The target was an endonuclease domain-containing protein from Streptomyces, possibly a single domain of it.

Target sequence: MYWCTCCQQELPLSDFRVDGQRGLPRSQCRLCAGIDLRAAKHQRSFIEILRLFKHQGFKCALCPVVHEHENGLHLDHDHKCCPNKGESCGKCIRGLLCWGCNAGAIPWYERIRGVHLPYEPLESYLDRPPALVIGLITRDA

Starting nanobody: EVQLVESGGGLVQAGESLRLSCAASGSSSSILPMGWYRQPPGKQREGVAAILSFRIKLYAESVKGRFAISKANAKNTVYLQMNSLRPEDTAVYYCKVLHGGNEYWGQGTQVTVSS

A model of the two together, with the target as the first chain:
């Protein structure tokens, strides 16, 4: 069992990244390190991103995929605001999505939105994404 | 570069069935979002059905309950099962794929439903 300095729990070694040269676990568990990384990439604090994870129950906003460790969910943002992949200004974040929804479903649906094949769960997500619901972002219109 | 090959079109009588196939090739990545559009004679192209990466299936209202979209992920192939066909389903059917931010379209396959 090893101590995570971030979530303040004793966890098995498998919950940590290990330095291959030294064989020692890092000070943060995989879950906490993943939240920190997302926060840094999107100009947000750890607590703000953790609030978003908790709001979504650690699940993709559009399907039953559950976040596991650092690699489960991606932080979606409006690419019209910030075109770079995997990072943003933090004011255009929307929610946490699995890879398939983030890289596939959202880009596809945004191209056809308002023209073809409306789908209420995707309309609801795009109109009131989790980040808007919990007050991390605002929309002036 | 992604290439799309549609097949399965043809001439059928009203009430019969057809199954369209669209195979995607030319990329080593999994191609998740795939769908079908159709262009009826003298009309603009319209969306028919799409299958998204997490098994979300979208259908035009006019085809719900009659058409079913499915995908064989290992083959990057999408299928459109068209049942209870009607003369208004007559169109050129096109496969569309979104990959790497680009749209790719097939050449189209003709479906003709006679009364």

The site comprised a helical surface, including Gly100, Cys101, Gly104, Ala105, Trp108 and Arg111, and loops bearing Cys63 to Val65, Leu117 and Tyr119. Numbering is sequential along each chain and follows no antibody scheme. Each design was built on the best one so far, called the template. All structures and outcomes were predicted, not measured, and real binding may differ.

## Design 1: S53R and V97I

Carrying S53R and V97I, the binder formed a far weaker predicted interaction than the template. In CDR2, Ser53 had rested against target Gly100, while CDR3 Val97 only grazed target Trp108. The variant could not be placed reliably. Arginine may have crowded the helix, but neither mutation was tested alone.

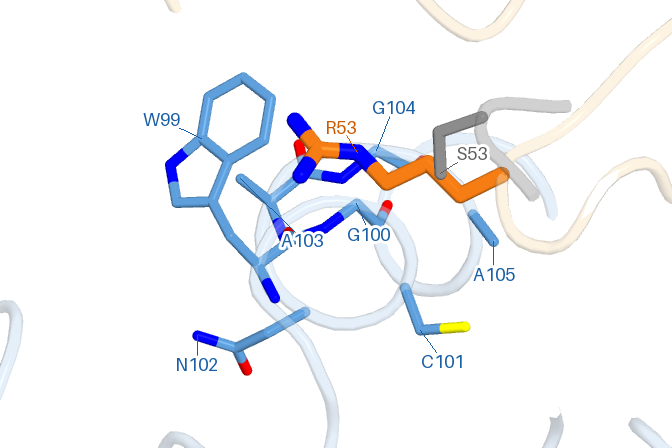
S53R overlaid on the earlier pose near target Trp99 to Ala105, with the old side chain gray, the new one orange and target residues blue. Throughout, dashed lines are the polar contacts of just the one model drawn; the text follows the consensus of the predictions, so the two can differ.

## Design 2: S53T

S53T seemed to leave predicted affinity higher. Where serine had touched target Gly100, threonine packed against Cys101. Its extra methyl group probably improved the fit while adding little bulk. This design became the template.

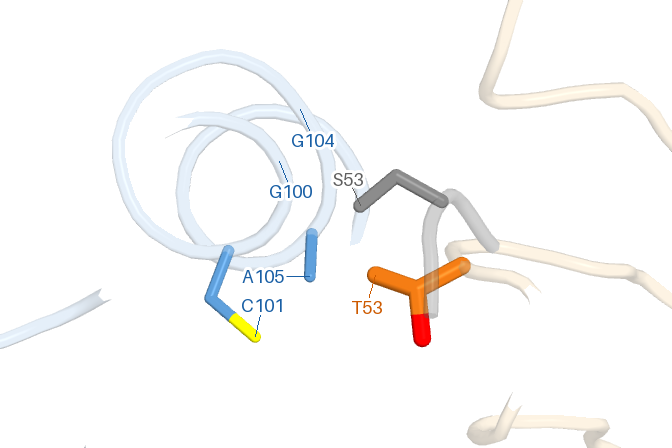
S53T beside target Gly100, Cys101, Gly104 and Ala105.

## Design 3: L52I

Computationally, the binder carrying L52I bound very unfavorably compared with the template. CDR2 Leu52 had nestled against target Ala105 and Trp108, and with isoleucine no dependable binding mode emerged. The two side chains are equal in size, which suggested that branching next to the backbone fitted poorly.

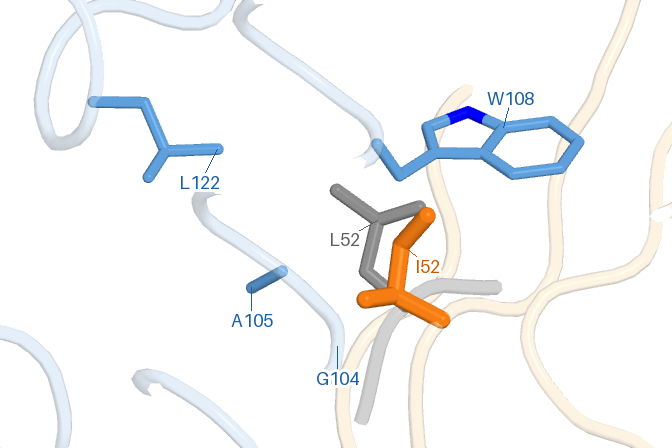
L52I with target Gly104, Ala105, Trp108 and Leu122.

## Design 4: Y59L and L98R

For the Y59L and L98R variant, the result was a large loss in modelled binding. CDR2 Tyr59 had only brushed target Leu117, whereas CDR3 Leu98 lay against Pro107, Trp108 and Arg111. The new pose was uncertain. A positive charge beside target Arg111 was a plausible cause, though Y59L could have contributed.

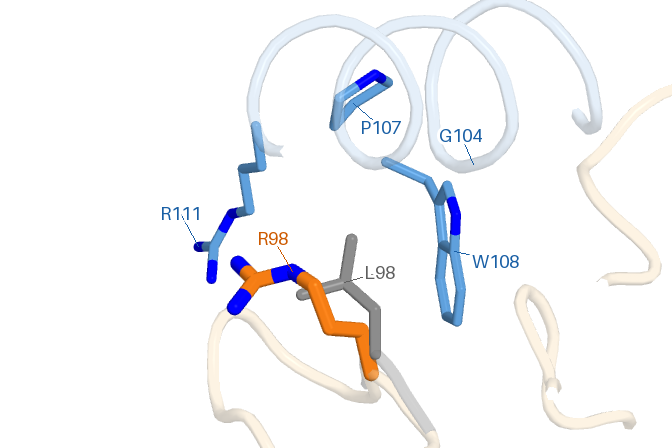
L98R overlaid on the earlier pose, near target Pro107, Trp108 and Arg111.

## Design 5: R55Y and N102V

With R55Y and N102V, the modelled complex appeared more stable than the template. CDR2 Arg55 had contacted target Pro64 and Val65; tyrosine kept both and added Cys63, perhaps because a ring suits this nonpolar loop. CDR3 position 102 made no consistent contact before or after. Their separate effects were unresolved here, and both were carried forward.

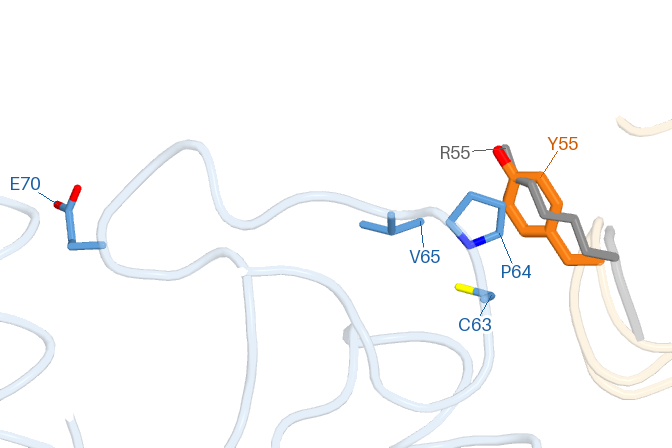
R55Y beside target Cys63, Pro64, Val65 and Glu70.

## Design 6: P33W

The P33W mutation seemed to hurt predicted binding badly. CDR1 Pro33 had sat against target Gly104 and Trp108, and the variant found no convincing pose. Glycine lets a partner approach a helix closely, so there was probably no room for an indole.

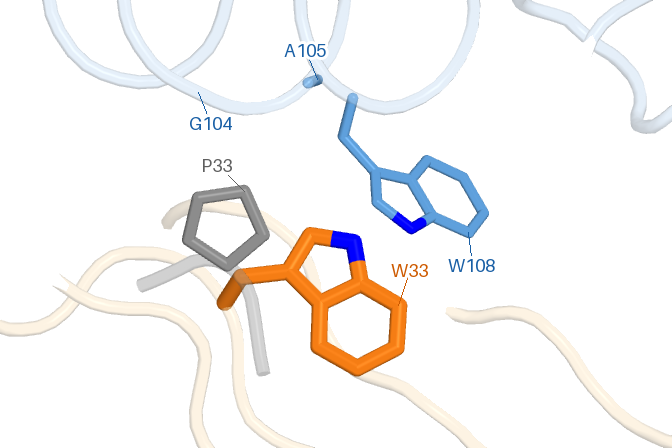
P33W with target Gly104, Ala105 and Trp108.

## Design 7: S30T

Carrying S30T, the binder roughly matched the template in predicted strength. Neither residue at this CDR1 position touched the target consistently. Elsewhere, binder Leu98 lost its packing against target Arg111 at no evident cost. The template kept Ser30.

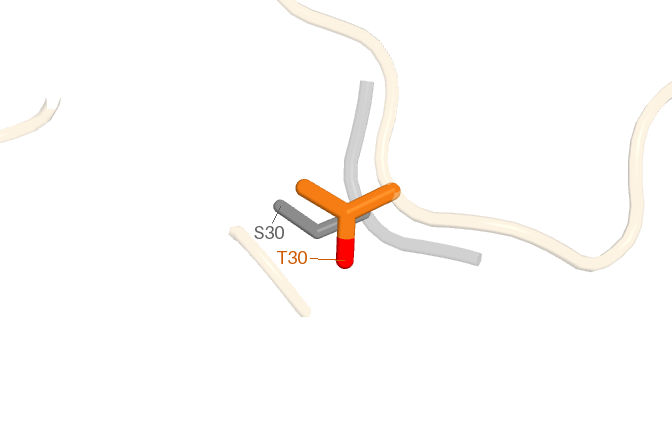
S30T, with no target residue near enough to draw.

## Design 8: F54E

F54E appeared to raise predicted affinity. CDR2 Phe54 had touched target Cys63 in the starting complex but had no lasting contact in the template, and glutamate made none either. The contacts did not explain the gain, although a charged side chain may suit an exposed position. F54E joined the template.

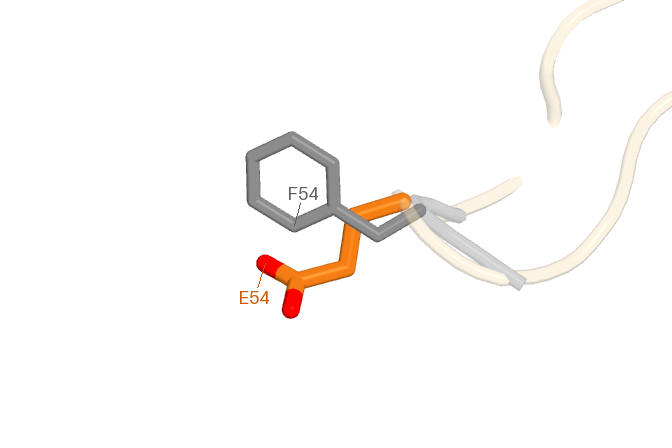
F54E, with no target residue within drawing range.

## Design 9: G35L and L58I

Computationally, the binder with G35L and L58I bound less favorably than the template. In CDR1, Leu35 packed against target Trp108, which glycine had hardly reached. In CDR2, Ile58 kept leucine's contacts with target Leu117 and Tyr119. However, binder Leu98 and Glu103 lost packing against target Pro107 and Arg111, respectively, so either mutation, or both, may have shifted CDR3.

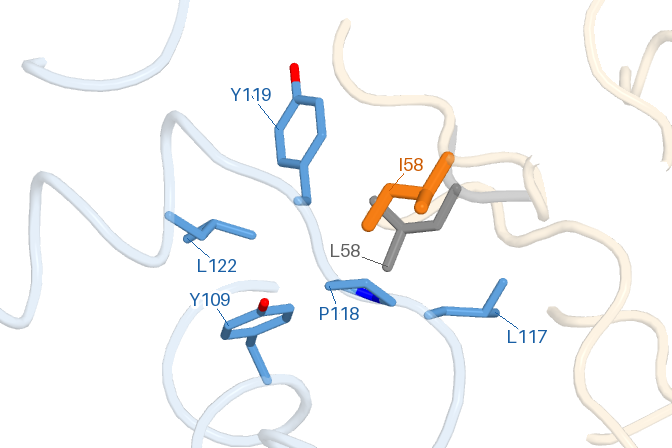
L58I among target Tyr109, Leu117, Pro118, Tyr119 and Leu122.

## Design 10: T53F

For T53F, modelled binding showed a large loss relative to the template. Binder Thr53 had fitted against target Gly100 and Cys101, while the phenylalanine variant could not be positioned with confidence. Together with the arginine design, this suggested a tight size limit.

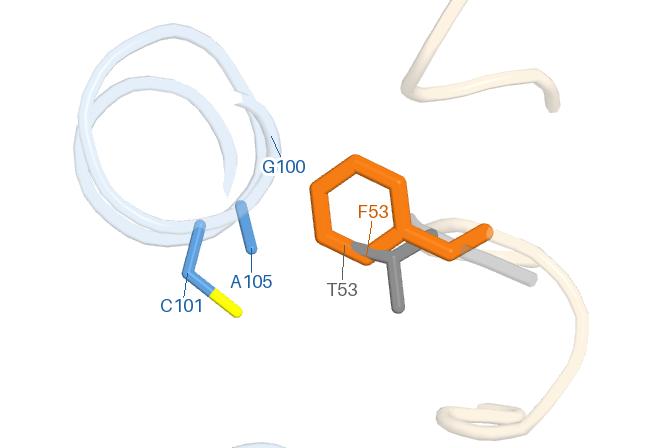
T53F beside target Gly100, Cys101 and Ala105.

## Design 11: P33Y and A50E

Carrying P33Y and A50E, the predicted complex appeared far less stable than the template. Binder Pro33 and CDR2 Ala50 had both bordered target Trp108, with proline also meeting Gly104. No trustworthy pose remained. Bulk at 33, a buried charge at 50, or both could have been responsible.

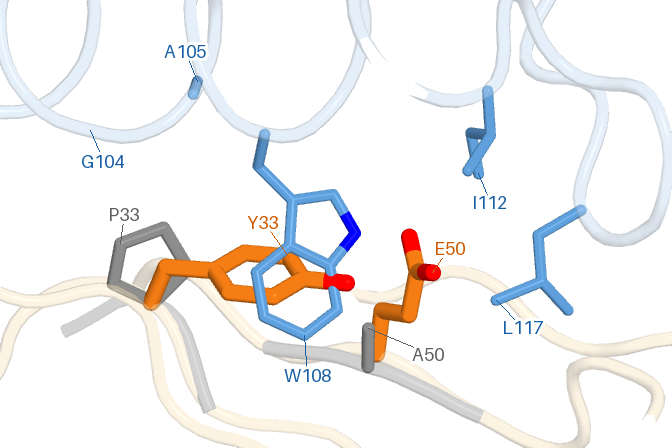
P33Y and A50E overlaid on the earlier pose, near target Gly104, Trp108 and Ile112.

## Design 12: L52V

The L52V mutation seemed to hurt computed binding severely. Valine still touched target Ala105 and Trp108, as leucine had, so the contacts alone did not account for the drop. Like isoleucine, valine branches next to the backbone and may fill this space less snugly.

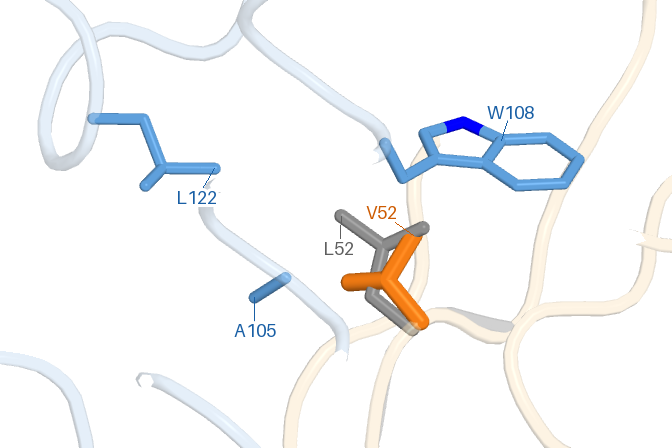
L52V with target Ala105, Trp108 and Leu122.

## Design 13: T53N

With T53N, the binder formed a weaker predicted interaction than the template. Threonine's packing against target Gly100 and Cys101 gave way to glancing contact with those residues and Ala105. The more polar amide was probably a poor substitute for threonine's compact, methyl-bearing shape.

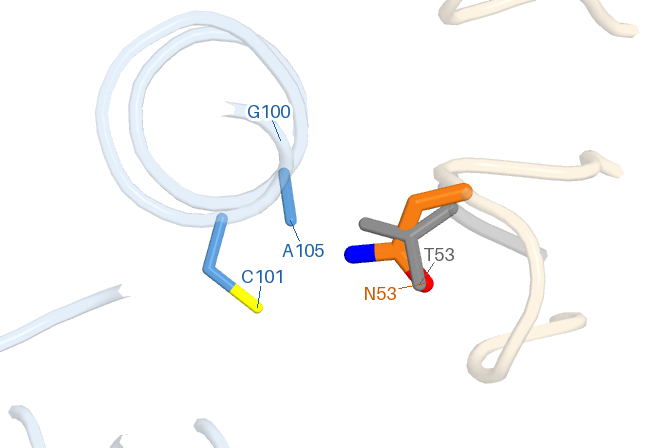
T53N near target Gly100, Cys101 and Ala105.

## Design 14: Y55R

Y55R seemed to leave expected affinity lower. Tyrosine had covered target Cys63, Pro64 and Val65, but arginine retained only Pro64. Because binder Val102 stayed in place, this reversion isolated a benefit of Tyr55, likely from its broader packing along the loop.

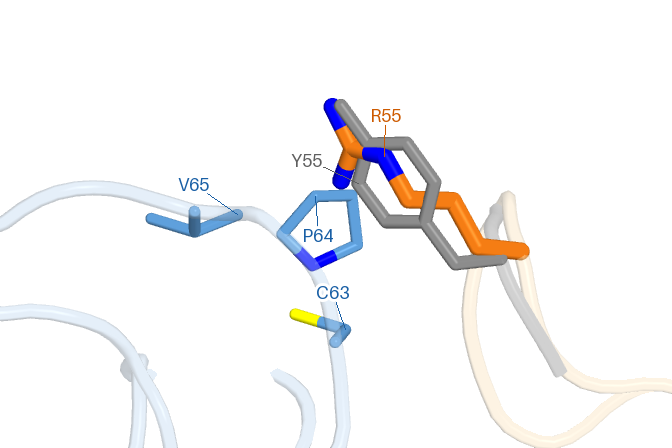
Y55R beside target Cys63, Pro64 and Val65.

## Design 15: I56F and K96F

Computationally, the binder carrying I56F and K96F bound much less favorably than the template. CDR2 Ile56 had leaned on target Tyr119, and CDR3 Lys96 on Trp108. The variant's placement was unreliable. Either rigid ring might have crowded its aromatic neighbor, but the effects could not be separated.

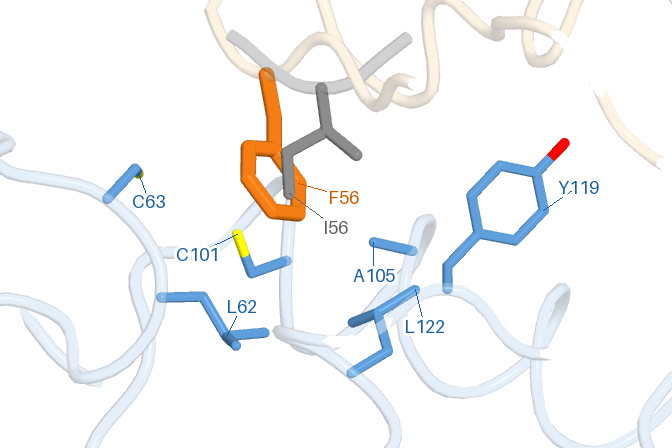
I56F among target Leu62, Cys63, Tyr119 and Leu122.

## Design 16: G35D

For G35D, the result was a large loss in predicted binding. Binder Gly35 had lain just within reach of target Trp108, and aspartate left no well-defined pose. Burying a carboxylate there was probably costly, and the earlier leucine design was also consistent with limited room.

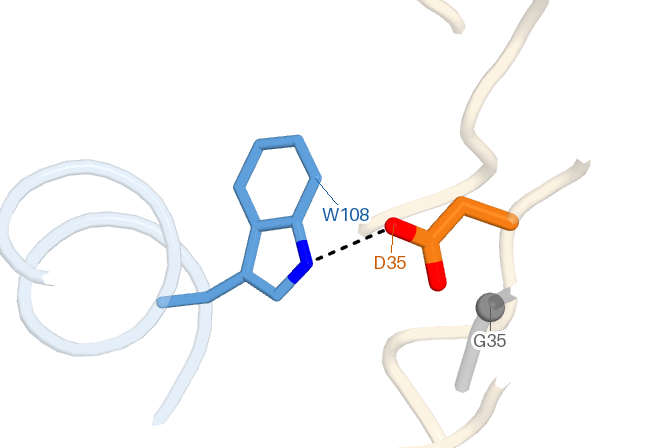
G35D next to target Trp108.

## The resulting binder

Design 8 was the best overall. It carried S53T, F54E, R55Y and N102V, and was predicted to bind far better than the starting nanobody, with a confidently modelled interface.

Final sequence: EVQLVESGGGLVQAGESLRLSCAASGSSSSILPMGWYRQPPGKQREGVAAILTEYIKLYAESVKGRFAISKANAKNTVYLQMNSLRPEDTAVYYCKVLHGGVEYWGQGTQVTVSS

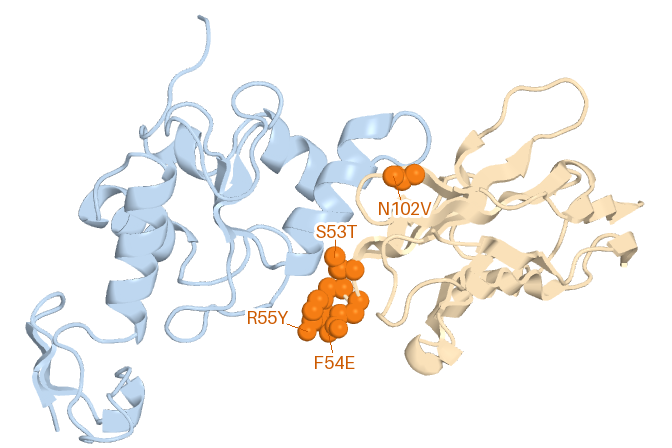
The final complex, with the target pale blue, the binder pale orange and side chains that differ from the start as orange spheres.

## What the predictions favored

The predictions favored a close fit around target Trp108, supplied by binder Pro33, Ala50, Leu52, Lys96 and Leu98. Leucine's shape mattered at 52, where even isoleucine and valine fared far worse. Binder Ile56 and Leu58 provided aliphatic packing on the target's Leu117 to Tyr119 loop. Target Arg111 formed a hydrogen bond with the backbone of binder Gly101 and a salt bridge with binder Glu103.

In CDR2, the preferred residues were a compact threonine at 53 against the helix, an aromatic tyrosine at 55 along the Cys63 to Val65 loop, and glutamate over phenylalanine at 54, for reasons the contacts left open.

Bulky residues at binder positions 33 and 53, asparagine at 53 and aspartate at 35 were disfavored. Glutamate at 50, arginine at 98, leucine at 35 and phenylalanine at 56 or 96 also looked worth avoiding, though that evidence came only from paired mutations.